Antibody Fv variants against a Methylobacteriaceae DUF6894 domain-containing protein

Target sequence: MATYRFHCTNGLECLLDAEGQRVRPGESIRRRAAQVAEGVRRRFGGDWSDWSVTVHDLEGRQVLLLPFGAEAAGMALAA

Starting Fv: VH: QITLKESGPTLVKPTQTLTLTCTFSGFSLADKHFSASWIRQPPGKALEWLASILYYDRLAYNPSLKSRLTVTKDTSKNQVVLTMTNMDPVDTATYYCARVLAGVIDYWGQGTLVTVSS VL: DIQMTQSPSSLSTSVGDRVTITCRASQDIADLLAWYQQKPGKAPKLLIYDADVLQSGVASRFSGSGSGTDFTFTISSLQPEDVATYFCQQGIVTPTTFGQGTKLEIK

In silico complex, binder last:
């Protein structure tokens, strides 16, 4: 089990995940990031098309950058 | 229908500069969901990542080759250009461009063999 | 840098056999691993991403598993058209790195 931070950014602004999220070895980090994006979209509404979720380990290394809506734009190609 | 096509010289002499262009069709490089990469494969050997234009136009280069590489994007032409200086026979390889969505390469170009010899 | 180590480097087996290929990452990459098939003279083709998600249009005999550092690719029943080189890739952390490949042949 490892802890990751799921920040959101548009390249200029950032929504920080100060506490982080625990992820089990078998869990999909990409799916967790997609859930974060969907939660942000639902809570605040509006246009988030320029935003991404950036996932970092506790050492600050970025391990994933997932654009909002990636599932609709082409990640679903992969699913 | 999405296609990627590499173009440029197929024969280069040692010390010359290689310039390759990748032309993308069926999607726009302005789309923030995608990034583009250059990858090479020497004959009979493993794939080696060279460079990427990442989200928000950030650039990343293979550290072992960084001093020799430049990648640029022209969104209006839907093209990405790789420049590699000081070519050597060991750089003989097939060069691919690739579309990347969140770390996964979902489309590859057909590849272009570049031979470096005297 | 994250090194990706595959084993075996080559494999020769019979049609209908189960094939297993492994990939090990030098660092934890969660489930962010892809498997590609490359036939001679062709560009690679994506088979599996996120360790175990089958790409659309890919035959169900292909599967993957694993997380963290140890990953497995399986062909449940080898077919003649599966002769190729297979390799893994982590693409989340630059430099993006690939396994050295496993050449699969039929005896």
């Amino acid at each position: 089990m490892a802890t990751y931070r799921f920040h959101c950014t548009n390249g200029l602004e950032c929504l920080l995940d100060a506490e982080g999220q625990r992820v089990r070895p078998g869990e999909s980090i990409r799916r967790r990031a997609a859930q974060v994006a969907e939660g942000v979209r639902r809570r605040f509404g509006g246009d988030w098309s320029d935003w991404s979720v950036t996932v970092h380990d506790l050492e600050g290394r970025q391990v994933l950058l997932l654009p909002f809506g990636a599932e609709a734009a082409g990640m679903a190609l992969a699913a | 229908q999405i296609t990627l096509k590499e173009s440029g010289p197929t024969l280069v002499k040692p010390t010359q500069t290689l310039t390759l262009t990748c032309t993308f069709s069926g999607f726009s490089l302005a789309d923030k969901h995608f990034s583009a990469s250059w990858i090479r494969q020497p004959p009979g050997k493993a794939l080696e990542w060279l460079a990427s234009i990442l989200y928000y136009d950030r650039l990343a280069y293979n550290p072992s080759l960084k001093s020799r590489l430049t990648v640029t994007k022209d969104t209006s032409k839907n093209q990405v250009v790789l420049t590699m200086t000081n070519m050597d026979p060991v750089d003989t390889a097939t060069y691919y461009c690739a579309r990347v969505l969140a770390g996964v390469i979902d489309y590859w170009g057909q590849g272009t063999l570049v031979t470096v010899s005297s | 840098d994250i090194q990706m180590t595959q084993s075996p480097s080559s494999l020769s087996t019979s049609v209908g056999d189960r094939v297993t290929i492994t990939c090990r990452a030098s660092q934890d990459i969660a489930d962010l691993l892809a498997w590609y098939q490359q036939k001679p003279g062709k560009a690679p083709k994506l088979l599996i991403y996120d360790a175990d998600v089958l790409q659309s249009g890919v035959a169900s005999r292909f599967s993957g598993s694993g997380s963290g550092t140890d990953f497995t690719f399986t062909i449940s029943s080898l077919q003649p058209e599966d002769v190729a080189t297979y390799f893994c890739q982590q693409g989340i952390v630059t430099p993006t790195t690939f396994g050295q490949g496993t050449k699969l042949e039929i005896k």

The site on the target, a DUF6894 domain-containing protein or one domain of it, comprised a strand from Val63 to Pro67, the helical residues Ile29 and Arg30, and several loops. Antibody residues carry the prefix H: (heavy chain) or L: (light chain), and unprefixed residues are the target's. Numbering is sequential along each chain.

In the starting design, H:His33 and H:Tyr55 lay against the strand, while H:Tyr56 hydrogen-bonded to Thr9, Asp50 and Ser52. Arg30 formed a salt bridge with L:Asp50 and a hydrogen bond with the backbone of H:Ala102. Each variant was compared with its parent, the best design up to that point. All structures and effects came from computation, and none was measured in the laboratory.

The mutation L:p.Val93Ile, in CDR-L3, left predicted binding about the same. Valine had only grazed Gln62, whereas isoleucine, longer by one carbon, rested against Arg61. A little extra hydrocarbon beside a flexible, charged loop residue probably offered little benefit. The parent was kept.

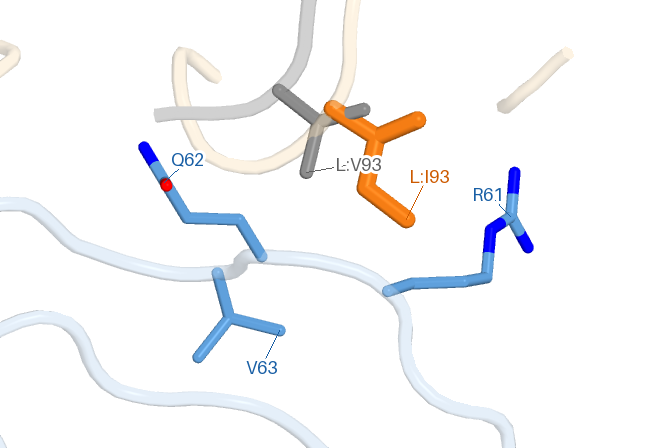
L:p.Val93Ile is shown with the old side chain in gray, the new one in orange, and target residues Arg61, Gln62 and Val63 in blue. In every panel, a dashed line is a polar contact in that particular model; only those that persist from model to model count as bonds in the text.

In CDR-H3, H:p.Leu101Tyr was predicted to improve binding. Leucine had contacted Met75, and tyrosine lay against Pro67 instead. Aromatic rings stack well on proline, which may account for the gain. The surroundings also shifted: H:His33 met Asp50, and H:Tyr55 left Pro67 and gained contact with Gln62, including a hydrogen bond. This variant became the parent.

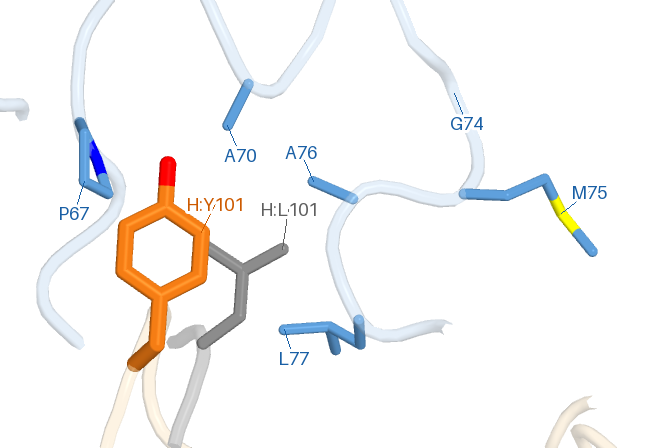
H:p.Leu101Tyr is shown with target residues Pro67, Ala70, Met75 and Leu77.

The CDR-L1 variant L:p.Asp31Tyr was a poorer predicted binder. Aspartate had sat at the edge of the interface, in faint contact with Glu27, Ser28 and Ile29. The tyrosine could not be placed reliably, so the contacts did not explain the loss. Aspartate was retained.

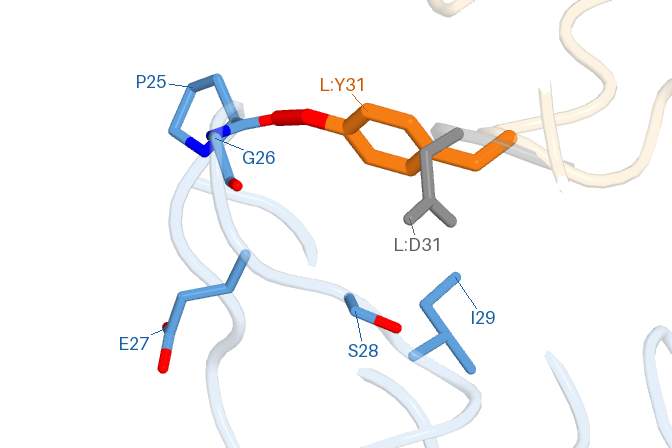
L:p.Asp31Tyr is shown beside the target segment from Pro25 to Ile29.

H:p.Gly103Phe, in CDR-H3, made no appreciable difference to predicted binding. Glycine had scarcely reached Leu64 and Leu65, while the phenyl ring spread along the target from Gln62 to Leu65. The added contact may have been offset by the cost of fitting a large residue where the loop had a flexible glycine. The mutation was not carried forward.

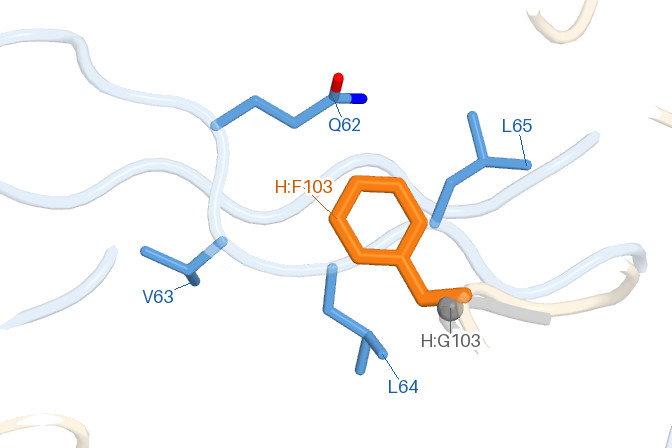
H:p.Gly103Phe is shown with target residues Gln62, Val63, Leu64 and Leu65.

At the neighboring position, H:p.Ala102Val gave a predicted loss. Valine preserved alanine's backbone hydrogen bond to Arg30 and added contacts with Arg30, Leu66 and Met75, but H:His33 lost its hydrogen bond to the Ser49 backbone. One reading is that the branched side chain crowded this spot and nudged the heavy chain out of position. The parent stayed as it was.

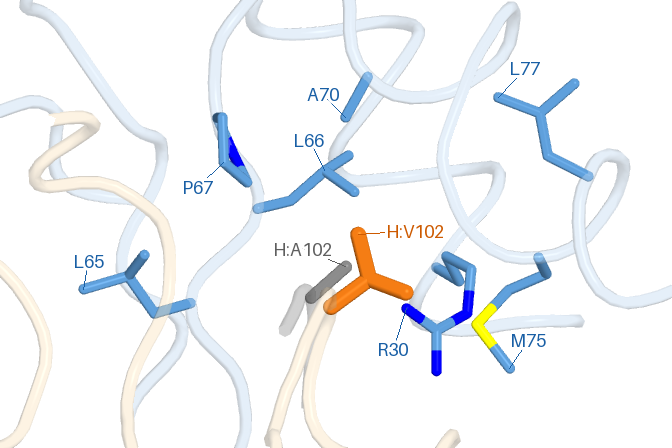
H:p.Ala102Val is shown among target residues Arg30, Leu66, Pro67 and Met75.

L:p.Asp50Tyr, in CDR-L2, was predicted to weaken binding greatly. Aspartate had lain against Arg30 and paired with its positive charge. No dependable placement emerged for tyrosine, but a neutral ring cannot form that salt bridge, and its removal was the likeliest cause. Aspartate stayed.

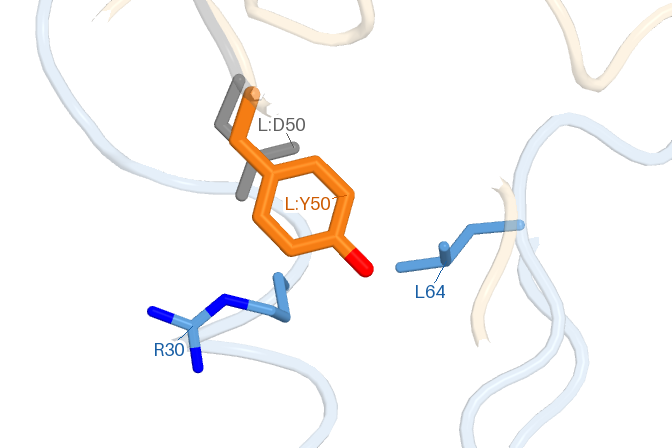
L:p.Asp50Tyr is shown with target residues Arg30 and Leu64.

The CDR-H2 mutation H:p.Tyr55Ala produced a large predicted gain. Tyrosine had contacted Gln62 and Leu65 and hydrogen-bonded to Gln62. Alanine kept only the Leu65 contact, while H:Arg58 took up a hydrogen bond to Gln62 and H:Tyr56 lost one to the Thr9 backbone. These exchanges did not by themselves explain so large an effect. Possibly the ring had been too bulky, and a methyl group let the loop settle more comfortably against the strand. The variant became the new parent.

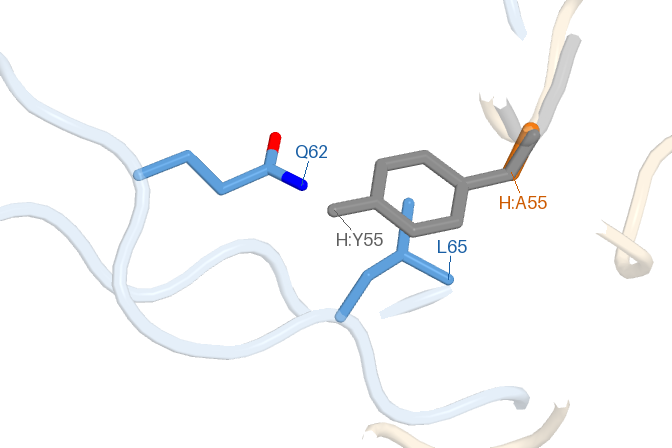
H:p.Tyr55Ala is shown with target residues Gln62 and Leu65.

With L:p.Ile92Asp, in CDR-L3, predicted binding was essentially unchanged. Isoleucine had leaned on Val63. Aspartate instead touched Leu64 and hydrogen-bonded to the Leu65 backbone, and L:Val93 gained contact with Gln62. The new bond may only have repaid the cost of bringing a charge against a hydrophobic strand. The parent was retained.

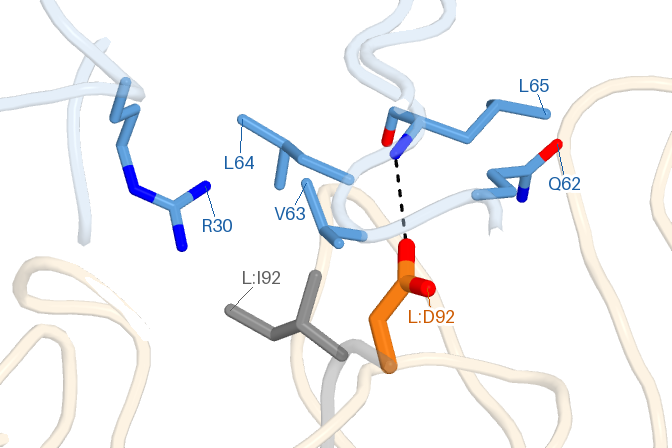
L:p.Ile92Asp is shown with target residues Arg30 and Gln62 to Leu65.

Shortening a CDR-L2 side chain with L:p.Val53Ala was predicted to be neutral. Neither valine nor alanine made lasting contact with the target. Elsewhere, L:Leu32 lost contact with Ile29 at no evident cost. The mutation was not kept.

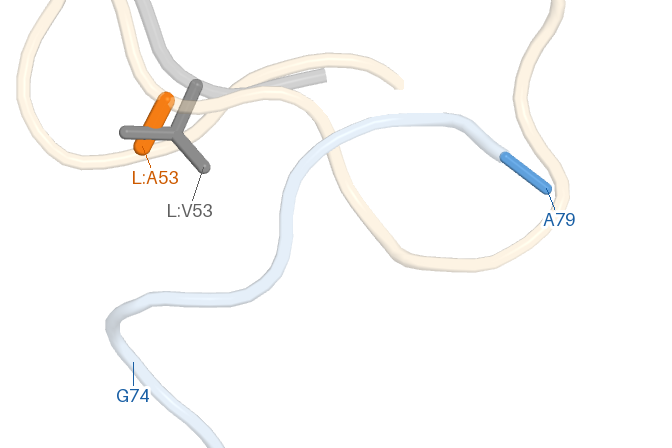
L:p.Val53Ala is shown with target residues Gly74 and Ala79.

Lengthening the same side chain with L:p.Val53Leu also left predicted binding level with the parent. Leucine engaged the target no more than valine had, and both L:Ala30 and L:Leu32 came away from Ile29. The position seemed to lie outside the working interface, and valine remained.

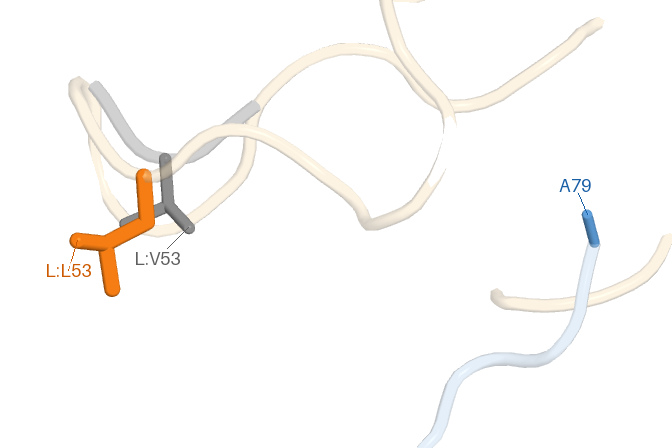
L:p.Val53Leu is shown with target residue Ala79.

The CDR-H3 variant H:p.Tyr101Lys was predicted to bind far more weakly. In the parent, tyrosine covered Pro67 and Ala70, whereas lysine merely brushed Leu77. The framework residue L:Tyr49 also lost contact with Met75. A flexible, charged side chain was presumably a poor substitute for a broad ring on this nonpolar patch. Tyrosine was kept.

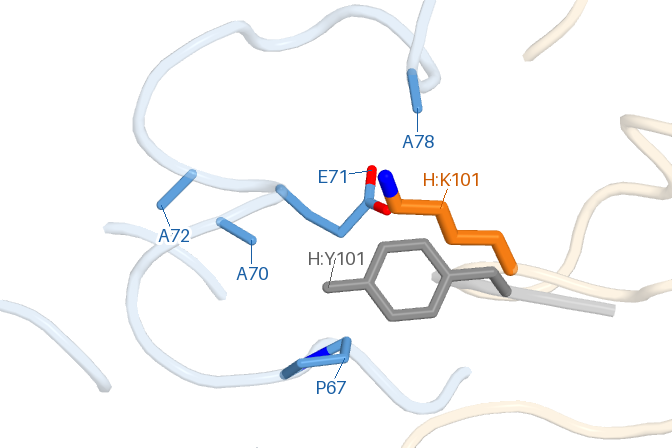
H:p.Tyr101Lys is shown with target residues Pro67, Ala70, Glu71, Ala72 and Ala78.

Back in CDR-L3, L:p.Ile92Trp brought neither a predicted gain nor a loss. Tryptophan maintained isoleucine's contact with Val63 and extended to Tyr4 and Ile29. Meanwhile, L:Ala30 and L:Leu32 lost contact with Ile29, and the hydrogen bond from H:Arg58 to Gln62 disappeared. The ring appeared to give up about as much as it added, and the parent was unchanged.

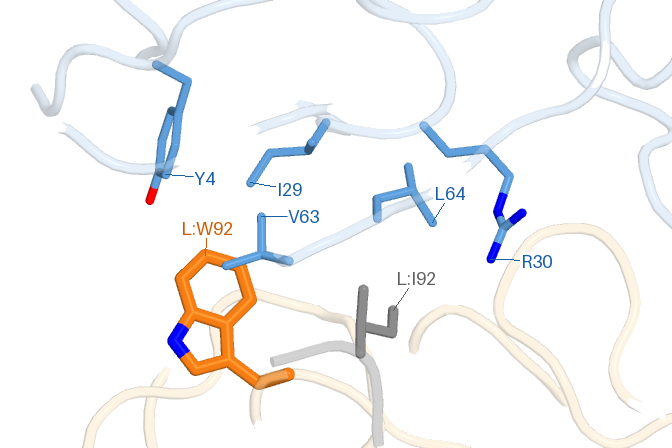
L:p.Ile92Trp is shown with target residues Tyr4, Ile29, Arg30, Val63 and Leu64.

At the same position, L:p.Ile92Tyr was predicted to strengthen binding. Tyrosine kept the Val63 contact, lay against Tyr4, and hydrogen-bonded to Tyr4 and Asp57. H:Tyr101 also gained contact with Leu77. The contacts lost at Ile29 and Gln62 were the same as with tryptophan, which suggests that the new hydrogen bonds tipped the balance. Aspartate had supplied a polar group and tryptophan a ring, but only tyrosine both covered Val63 and bonded to these partners. This variant became the parent.

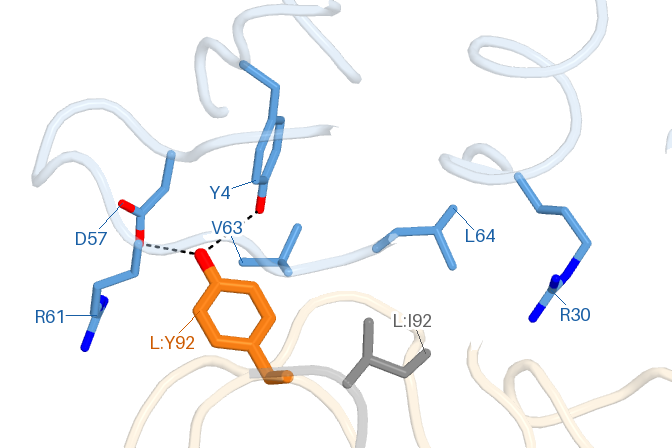
L:p.Ile92Tyr is shown with target residues Tyr4, Asp57, Arg61 and Val63.

H:p.Ala102Leu, in CDR-H3, was predicted to impair binding severely. The backbone hydrogen bond to Arg30 survived, and leucine reached Leu66 and Pro67. However, H:Tyr101 lost contact with Ala70, and L:Tyr49 with Arg30. As with valine, a larger side chain made contacts of its own while others were lost, consistent with there being little spare room. Alanine was retained.

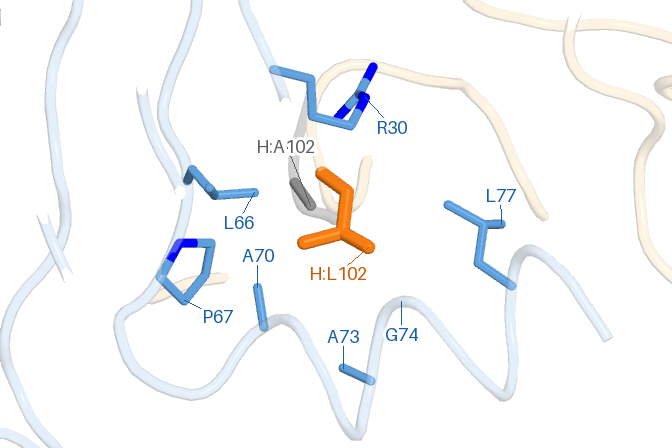
H:p.Ala102Leu is shown among target residues Arg30, Leu66, Pro67 and Ala70.

Further along that loop, H:p.Val104Ile was predicted to bind about as well as the parent. Isoleucine turned valine's marginal contact with Arg30 into a fuller one, while H:Tyr101 came away from Leu77. These small changes may have cancelled, and the mutation was not adopted.

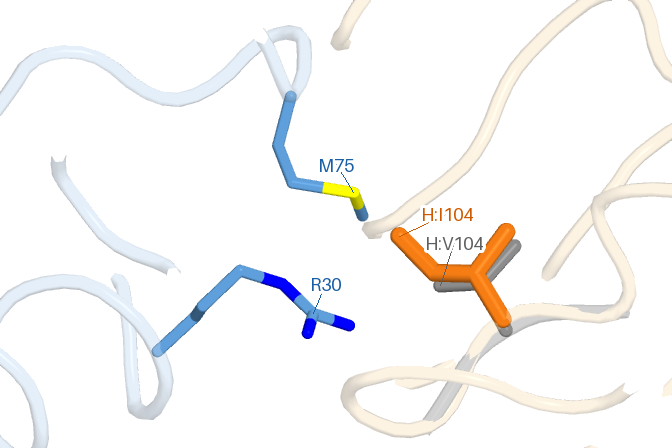
H:p.Val104Ile is shown with target residues Arg30 and Met75.

At the base of CDR-H3, H:p.Arg99Gln had no clear effect on predicted binding. Neither side chain was in sustained contact with the target. H:Lys32 gained contact with Asp50, and H:His33 exchanged its hydrogen bond to the Ser49 backbone for one to Ser52, apparently an even trade. Arginine was kept.

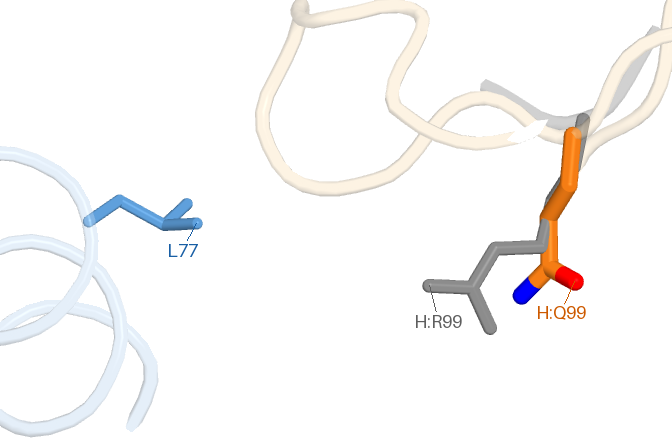
H:p.Arg99Gln is shown with target residue Leu77.

The best design overall combined H:p.Leu101Tyr, H:p.Tyr55Ala and L:p.Ile92Tyr. It was predicted to bind far more tightly than the starting Fv, and its interface was modelled with confidence.

Final Fv: VH: QITLKESGPTLVKPTQTLTLTCTFSGFSLADKHFSASWIRQPPGKALEWLASILAYDRLAYNPSLKSRLTVTKDTSKNQVVLTMTNMDPVDTATYYCARVYAGVIDYWGQGTLVTVSS VL: DIQMTQSPSSLSTSVGDRVTITCRASQDIADLLAWYQQKPGKAPKLLIYDADVLQSGVASRFSGSGSGTDFTFTISSLQPEDVATYFCQQGYVTPTTFGQGTKLEIK

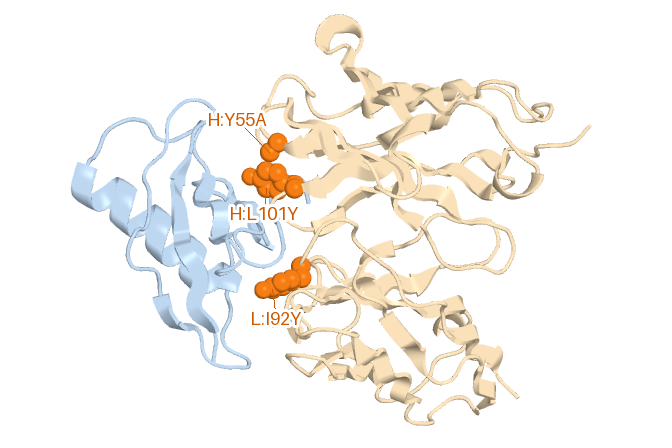
The whole final complex is shown with the target in pale blue, the binder in pale orange, and the side chains that differ from the start as orange spheres.

Taken together, the predictions favored tyrosine at two positions: H:Tyr101 over the nonpolar patch of Pro67, Ala70 and Leu77, and L:Tyr92 against Val63, where it could hydrogen-bond to Tyr4 and Asp57. They favored a negative charge, L:Asp50, opposite Arg30. Small side chains were preferred at H:Ala55, beside Leu65, and at H:Ala102, whose backbone also held Arg30. H:His33 and H:Tyr56 supplied hydrogen bonds to the stretch from Ser49 to Ser52, and H:Tyr56 again bonded to Thr9 in the final model, although neither position was varied.

The predictions disfavored larger aliphatic residues in place of H:Ala102, lysine in place of H:Tyr101, and tyrosine in place of H:Ala55, L:Asp31 or L:Asp50. They were indifferent to the mutations tried at L:Val53 and H:Arg99, which lacked stable target contacts, and to extra bulk at H:Gly103, H:Val104 and L:Val93. Added contact alone was not enough for a predicted gain, and the favored side chains were those whose size and polarity appeared to match the target surface beside them.